# Single-residue edits to a minibinder against the MIP18 family-like domain-containing protein

The target was the MIP18 family-like domain-containing protein.

Target sequence: MVTKEEVLEALKAVSDPEIGYDVVNLGLVYDIQINGNRVYIKMTMTAPTCPVTPWILSEAQRVVEELPGVEACDIELVWDPPWNPKMMSDEAKQALNIDY

Starting binder sequence: SKYKRKDEFSREEWRKFLEIMRRYDYKTLRRMYDELARRVKERLRENGGEFTDEDADEIAEEVAEEYFEDEEDGEYLYQFNYQYLRALARELRR

Modelled complex:
């Protein structure tokens, strides 16, 4: 049976290519629900004008569906609560300051 | 528009949309979005002056509808890109 921790770890392979950091450290993963072999994820993006959103979401679905014991992953894009920089991990906040 | 609003997509519809997006590599998607953005910016310049949010939404709808008119899966492509373009057009108006 897949765990939330395994799902989160898989999602760390998915980066926002415009920012250069992964979706977990950016604080974009809002919810993970596991029901048997199915995984449901609520994700957001840093802004509604992010043009690579579909690619990021499709990569997230792929990496989770590749996990042993997962038959399907459904991802929902949500905007509530609105994302803000405080949601990033300390590592991501430090790295992005260097990139500016 | 005859297409669904994006906030009305079910989980299964989001899954189908994301499966469609797997057909595109990042560079192809980036070029598509750059061209859509270019068309919105040109339409904003052609109208001149100040725009309301309604004007920006109309431009985004027109650009997206024209761009995806003949595409296979056009309903999904239109609906998602319209939301991006609407946000972009409103941002540029400010």
């Amino acid at each position: 049976m897949v765990t939330k921790e395994e799902v989160l770890e898989a999602l760390k392979a998915v980066s926002d290519p415009e920012i250069g950091y992964d979706v977990v450290n950016l604080g974009l993963v809002y919810d993970i629900q596991i029901n048997g072999n199915r995984v449901y994820i609520k994700m957001t993006m840093t802004a509604p004008t992010c043009p690579v959103t579909p690619w990021i979401l499709s990569e997230a679905q792929r990496v989770v569906e590749e996990l042993p014991g997962v038959e399907a992953c459904d991802i929902e894009l949500v905007w509530d609560p609105p994302w803000n920089p405080k949601m990033m991990s300390d590592e991501a906040k430090q790295a992005l300051n260097i990139d500016y | 528009s005859k297409y669904k609003r994006k906030d009305e997509f079910s989980r299964e519809e989001w899954r189908k949309f994301l499966e469609i997006m797997r057909r595109y590599d990042y560079k192809t998607l980036r070029r598509m979005y750059d061209e859509l953005a270019r068309r919105v910016k040109e339409r904003l310049r052609e109208n001149g002056g100040e725009f309301t949010d309604e004007d920006a939404d109309e431009i985004a709808e027109e650009v997206a509808e024209e761009y995806f008119e003949d595409e296979e899966d056009g309903e999904y492509l239109y609906q998602f890109n319209y939301q991006y373009l609407r946000a972009l057009a409103r941002e540029l108006r400010r």

All structures and binding outcomes described here were computed, and none was measured.

1. R15W was predicted to destabilize the complex relative to the starting design, which remained the reference. In helix 1 of the binder, R15 had formed a salt bridge with target E65 and a hydrogen bond to the backbone of target C73. The variant could not be placed reliably on the target, suggesting that a bulky, uncharged ring was a poor substitute for arginine at this polar patch.

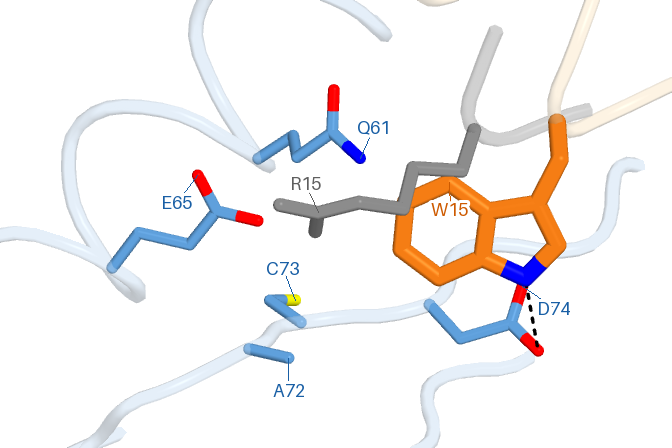
R15W beside target Q61, E65, C73 and D74, with the old side chain in gray, the new one in orange and target residues in blue. Dashes in these pictures mark polar contacts in a single prediction; some don't hold up in repeat predictions, and the text doesn't count them.

2. Against the reference, the K6W variant was predicted to bind about equally well. The loop lysine had only grazed target W79, whereas tryptophan lay against target P48, L77 and W79, and binder E91 gained a hydrogen bond to target T49. These added contacts brought no evident benefit, and K6 was kept.

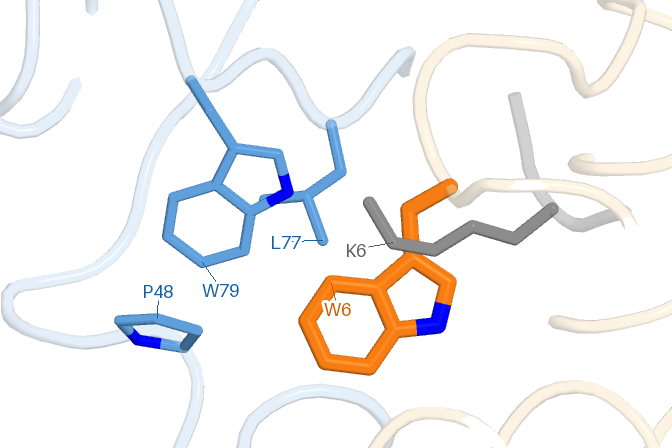
K6W with target P48, L77 and W79.

3. Variant F80W was classed as enhancing predicted affinity and became the reference. In helix 4, F80 had rested on target T53 and P54. Tryptophan kept both contacts and also reached target L77, although binder R11 lost its contact with target Y40. The larger ring probably covered this mostly nonpolar surface more fully.

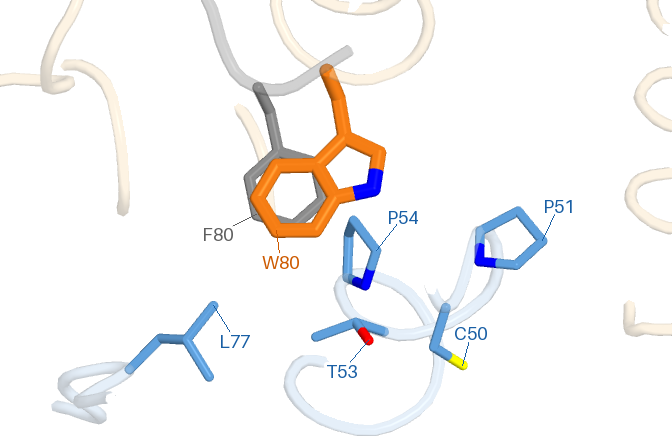
F80W with target T53, P54 and L77.

4. E19R, in helix 1, had a neutral influence on modelled binding and was not adopted. The glutamate had made no stable contact, while arginine formed a salt bridge with target E65 and a backbone hydrogen bond to target Q61. Binder Y84 also gained a hydrogen bond to the backbone of target P48. Although the new charge complemented the target, it gave no net advantage in this background.

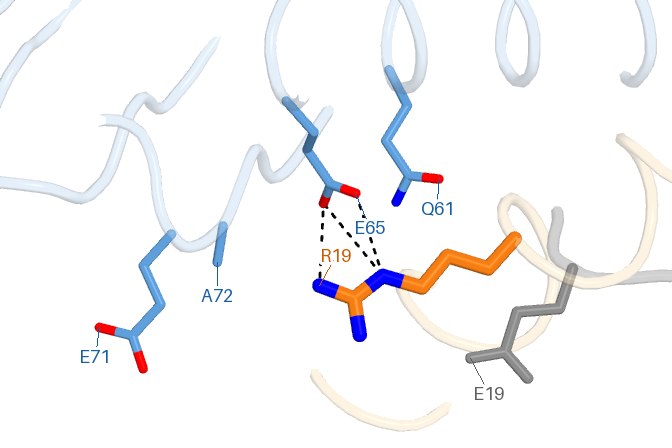
E19R with target Q61, E65, E71 and A72.

5. For the W80I variant, the computed verdict was an impaired binder, so W80 stayed. Isoleucine touched target P54 but no longer reached T53 or L77. Binder W14 also lost a hydrogen bond to the backbone of target I75, while binder R11 regained target Y40. A short, branched side chain apparently could not span the surface covered by an aromatic ring.

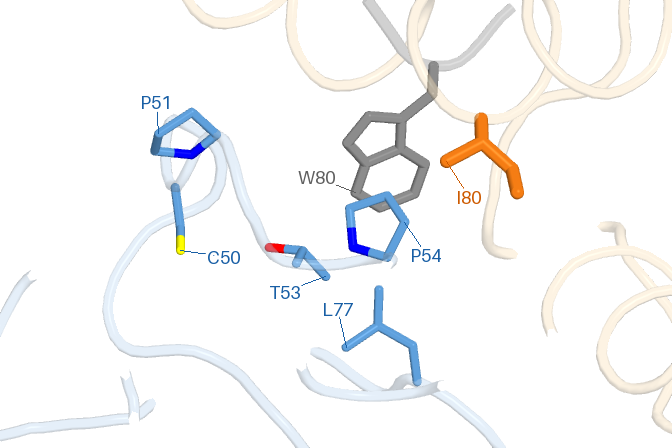
W80I with target T53, P54 and L77.

6. R22H was predicted to destabilize the complex severely and was discarded. From helix 1, R22 had made a hydrogen bond to target Q61, lain against target R62 and paired with target E65. No reliable binding arrangement emerged with histidine, which is shorter and mostly neutral and probably could not supply the same reach or charge.

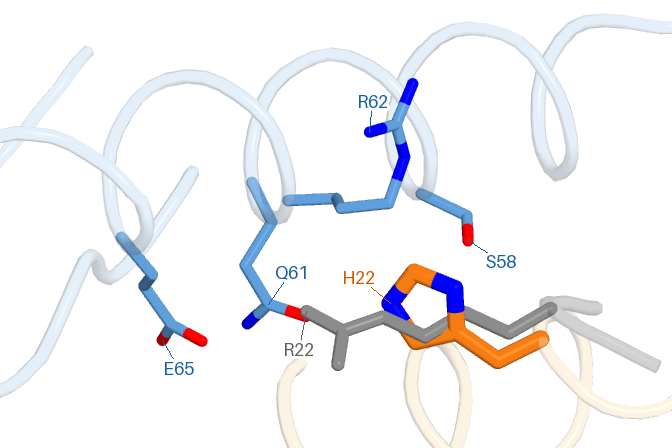
R22H with target S58, Q61, R62 and E65.

7. Compared with the reference, the F17W variant was expected to be a much weaker binder. F17, in helix 1, had sat against target P54, and the variant had no dependable placement on the target. The same enlargement had helped at binder position 80, so the space around position 17 may have been tighter. F17 was retained.

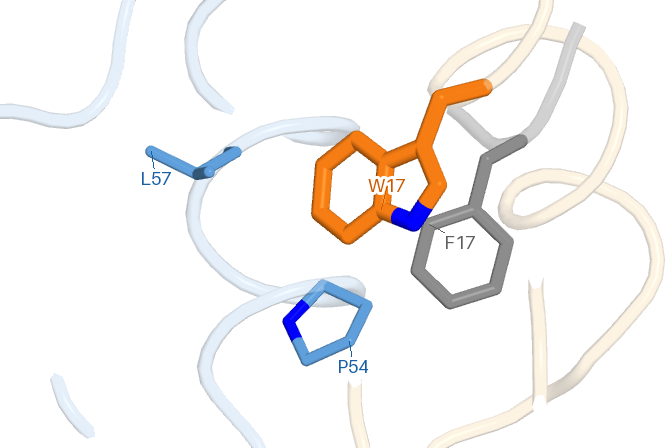
F17W with target P54 and L57.

8. Variant W14N was classed as preserving predicted affinity and was not carried forward. The helix 1 tryptophan had contacted target L57 and L77 and hydrogen-bonded to the backbone of target I75, whereas asparagine only brushed I75. Binder R11 gained contacts with target Y40 and D74, as did binder R30 with target P51. Either these compensated, or W14 contributed less than its size implied.

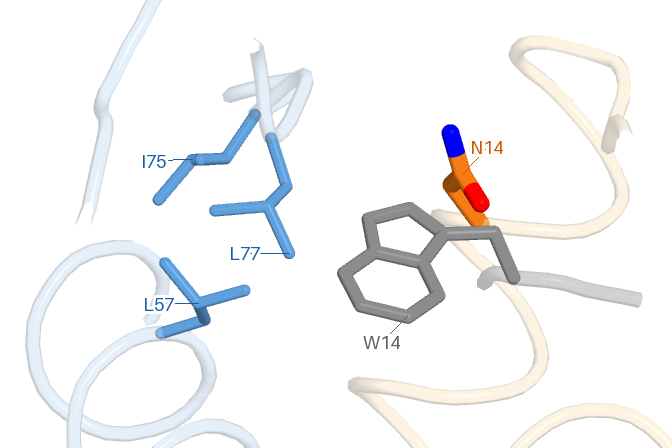
W14N with target L57, I75 and L77.

9. D53E, in helix 3, strongly favored modelled binding, and the variant carrying F80W and D53E became the reference. Neither aspartate nor glutamate made a stable contact with the target. Elsewhere, binder R11, R15 and R22 gained contacts with target Y40, A72 and S58, respectively, and binder W14 lost its hydrogen bond to target I75. These shifts did not readily explain so large a gain. Glutamate suits helices better than aspartate does, so it may have steadied the binder's fold.

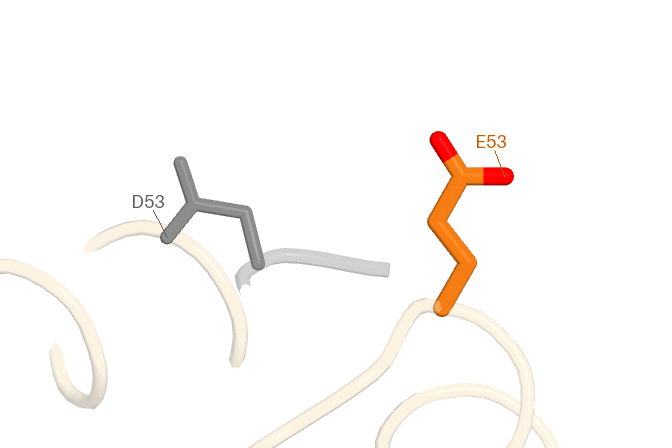
D53E, with the old binder laid onto the new pose and no target residue close enough to draw.

10. The computed verdict on M21G was a severely impaired binder, and M21 was kept. This helix 1 methionine had rested on target P54, and with glycine the complex could not be modelled with confidence. Glycine removes the nonpolar side chain and also tends to loosen helices, and either effect could have been responsible.

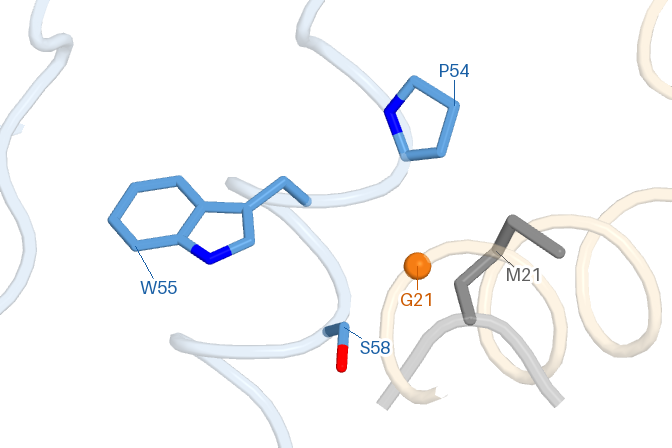
M21G with target P54, W55 and S58.

11. Y24H was predicted to destabilize the complex and was dropped. The loop tyrosine had only skimmed target W55, whereas histidine made a backbone hydrogen bond to it, and binder W14, L18 and W80 also gained contacts. However, binder R11 lost target Y40, and binder R15 moved away from target A72 and from the like-charged target R38. This mixture of changes did not clearly account for the decline.

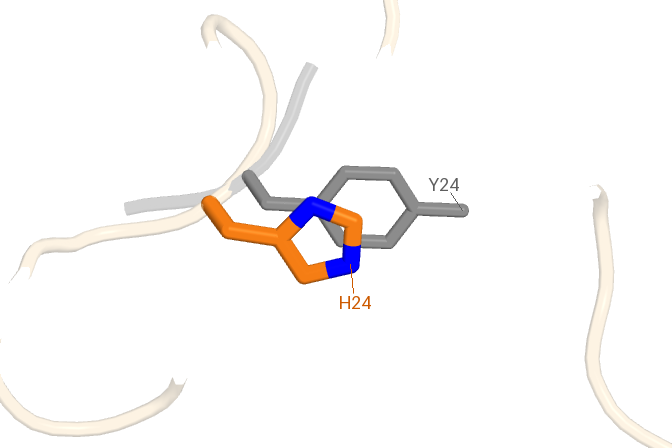
Y24H, with no target residue close enough to draw.

12. Relative to the reference, the L18V variant was predicted to be a comparable binder, and L18 stayed. In helix 1, leucine had contacted target L57 and S58, while valine contacted target L57 and Q61. Binder L29 gained a contact with target P54, and binder R15 lost its interactions with target E65, A72 and C73. A smaller aliphatic side chain therefore seemed sufficient, and those particular R15 contacts appeared dispensable.

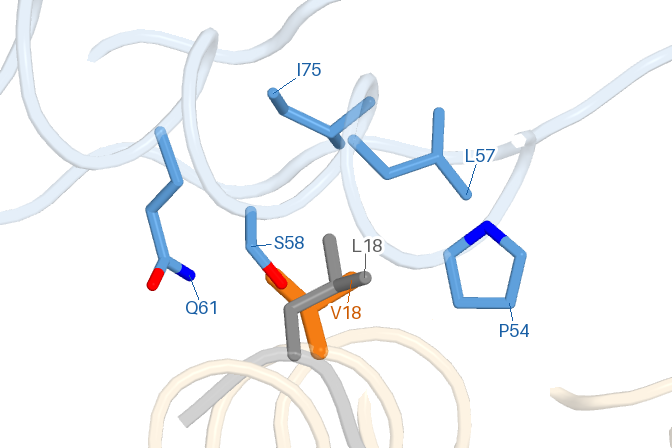
L18V with target L57, S58 and Q61.

13. Variant Y3F was classed as preserving computed affinity and was not adopted. Neither ring engaged the target steadily from this loop, so removing the hydroxyl group presumably cost the interface nothing.

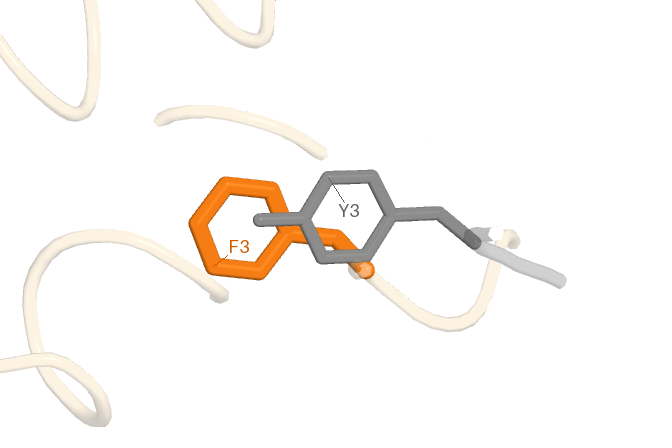
Y3F, with no target residue near enough to be shown.

14. W80I, now made in the presence of D53E, strongly disfavored predicted binding, and W80 was again kept. Tryptophan had spanned target T53, P54 and L77, and this time the isoleucine variant found no reliable position on the target. The decline in both backgrounds supported the inference that this site needed a broad aromatic face.

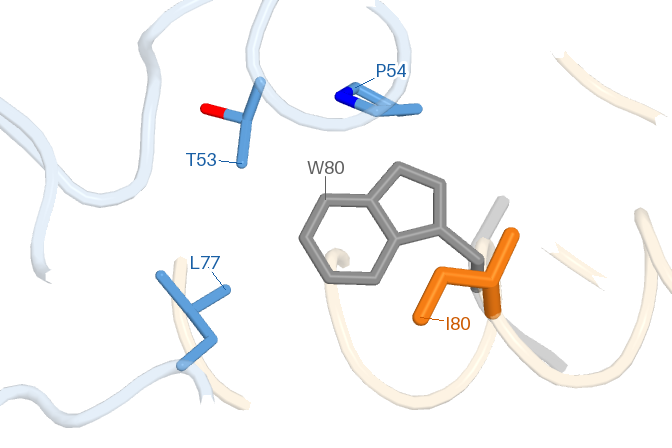
W80I beside target T53, P54 and L77.

15. For R15I, the predicted verdict was a greatly impaired binder, and the reference stood. R15 had formed salt bridges with target E65 and D74, touched target A72 and hydrogen-bonded to the backbone of target C73, despite lying near the positive target R38. Isoleucine scarcely reached D74. Binder R11, R22 and R30 also lost contacts, while others appeared around target P54 and W55. Together with R15W, this suggested that the acidic patch called for a long, positively charged side chain.

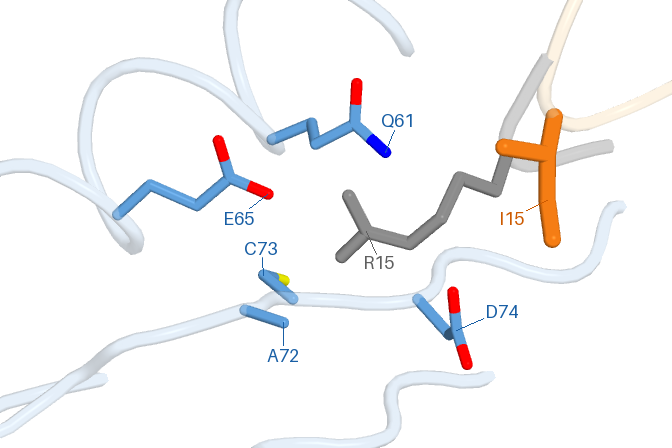
R15I with target E65, A72, C73 and D74.

16. E19R, repeated with D53E present, was predicted to stabilize the complex and joined F80W and D53E in the reference. Glutamate had only grazed target Q61, whereas arginine made a backbone hydrogen bond to it and a salt bridge with target E65. Binder R15 gave up target E65, A72 and C73, kept D74 and gained a backbone hydrogen bond to Q61, and binder L18 reached target I75. The arginines may have divided the acidic residues between them to advantage. R19 had made the same contacts in variant 4, however, so its contacts alone did not explain the gain.

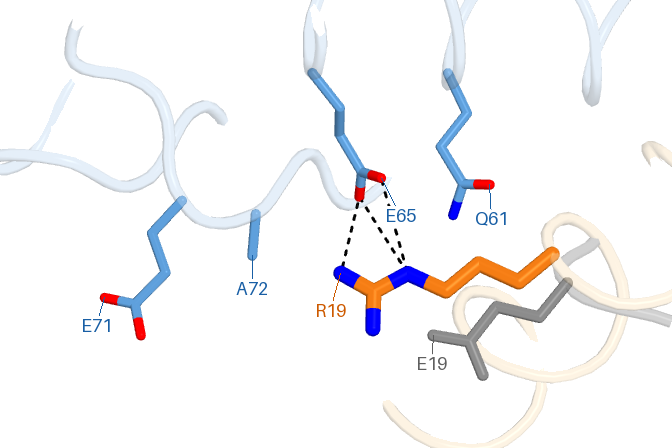
E19R beside target Q61, E65, E71 and A72.

17. Against the new reference, the D25P variant was expected to bind about as well, and it was not retained. The loop aspartate had made only glancing contact with target W55, and proline had no lasting contact at all. The loop apparently tolerated both the lost charge and the stiffer backbone.

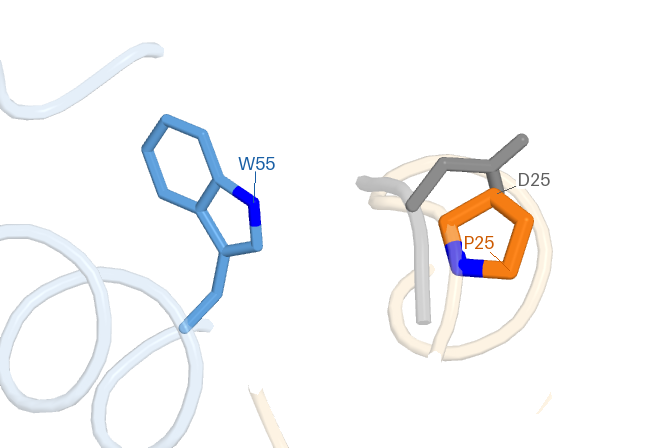
D25P with target W55.

18. Variant K4E was classed as preserving predicted affinity, and K4 remained. Neither residue held a contact with the target from this loop, which was probably why reversing the charge made little difference.

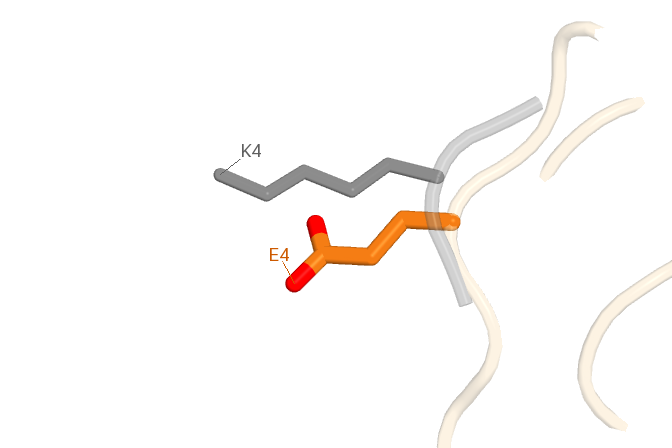
K4E, with no target residue close enough to draw.

19. R22K disfavored modelled binding and was discarded. Arginine had lain along target S58 and R62 while pairing with target E65. Lysine kept the salt bridge but exchanged that packing for contact and a hydrogen bond with target Q61. Binder R15 lost its bond to Q61 and binder L18 lost target S58 and I75, although binder W14 gained target E76. Taken with R22H, this suggested that arginine's length and flat guanidinium group mattered in addition to its charge.

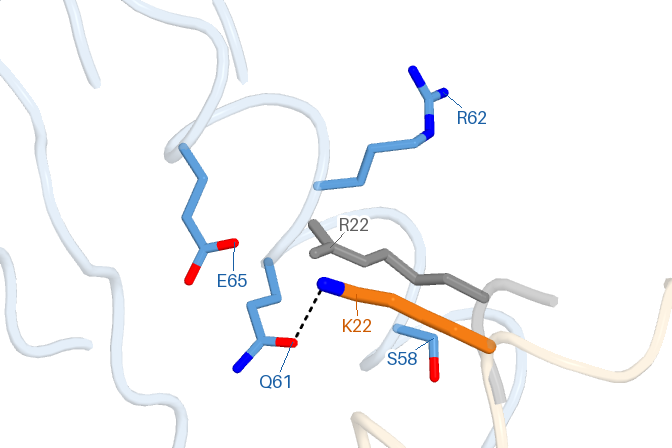
R22K with target S58, Q61, R62 and E65.

The best design overall was variant 16, which combined E19R, D53E and F80W. It was predicted to bind far better than the starting design, and its interface was modelled with confidence.

Final binder sequence: SKYKRKDEFSREEWRKFLRIMRRYDYKTLRRMYDELARRVKERLRENGGEFTEEDADEIAEEVAEEYFEDEEDGEYLYQWNYQYLRALARELRR

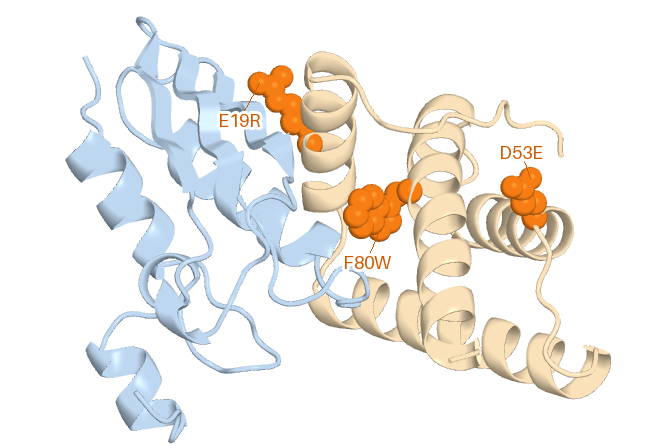
The whole final complex, with the target in pale blue, the binder in pale orange and the side chains changed by E19R, D53E and F80W as orange spheres.

Taken together, the predictions favored closely fitted nonpolar side chains around target P54. Binder position 80 did best with tryptophan, which spanned target T53, P54 and L77, while position 17 preferred phenylalanine to tryptophan and position 21 preferred methionine to glycine. Binder positions 14 and 18 were more forgiving, accepting asparagine and valine, respectively.

At the target's polar patch, the predictions favored arginine at binder positions 15, 19 and 22, with R15 facing target D74 and the others sharing target E65. The benefit of R19 appeared only once the binder carried E53, itself favored despite lying outside the interface. Binder R11, Y26, L29, R30, Y33, Y84, L88 and E91 also contacted the target, but their preferences were not tested.

The changes to avoid, according to the predictions, were hydrophobic replacements for binder R15, shorter substitutes for R22, extra bulk at F17, glycine at M21, a small branched residue at W80 and histidine at Y24. None of the loop edits improved predicted binding, even when they added contacts.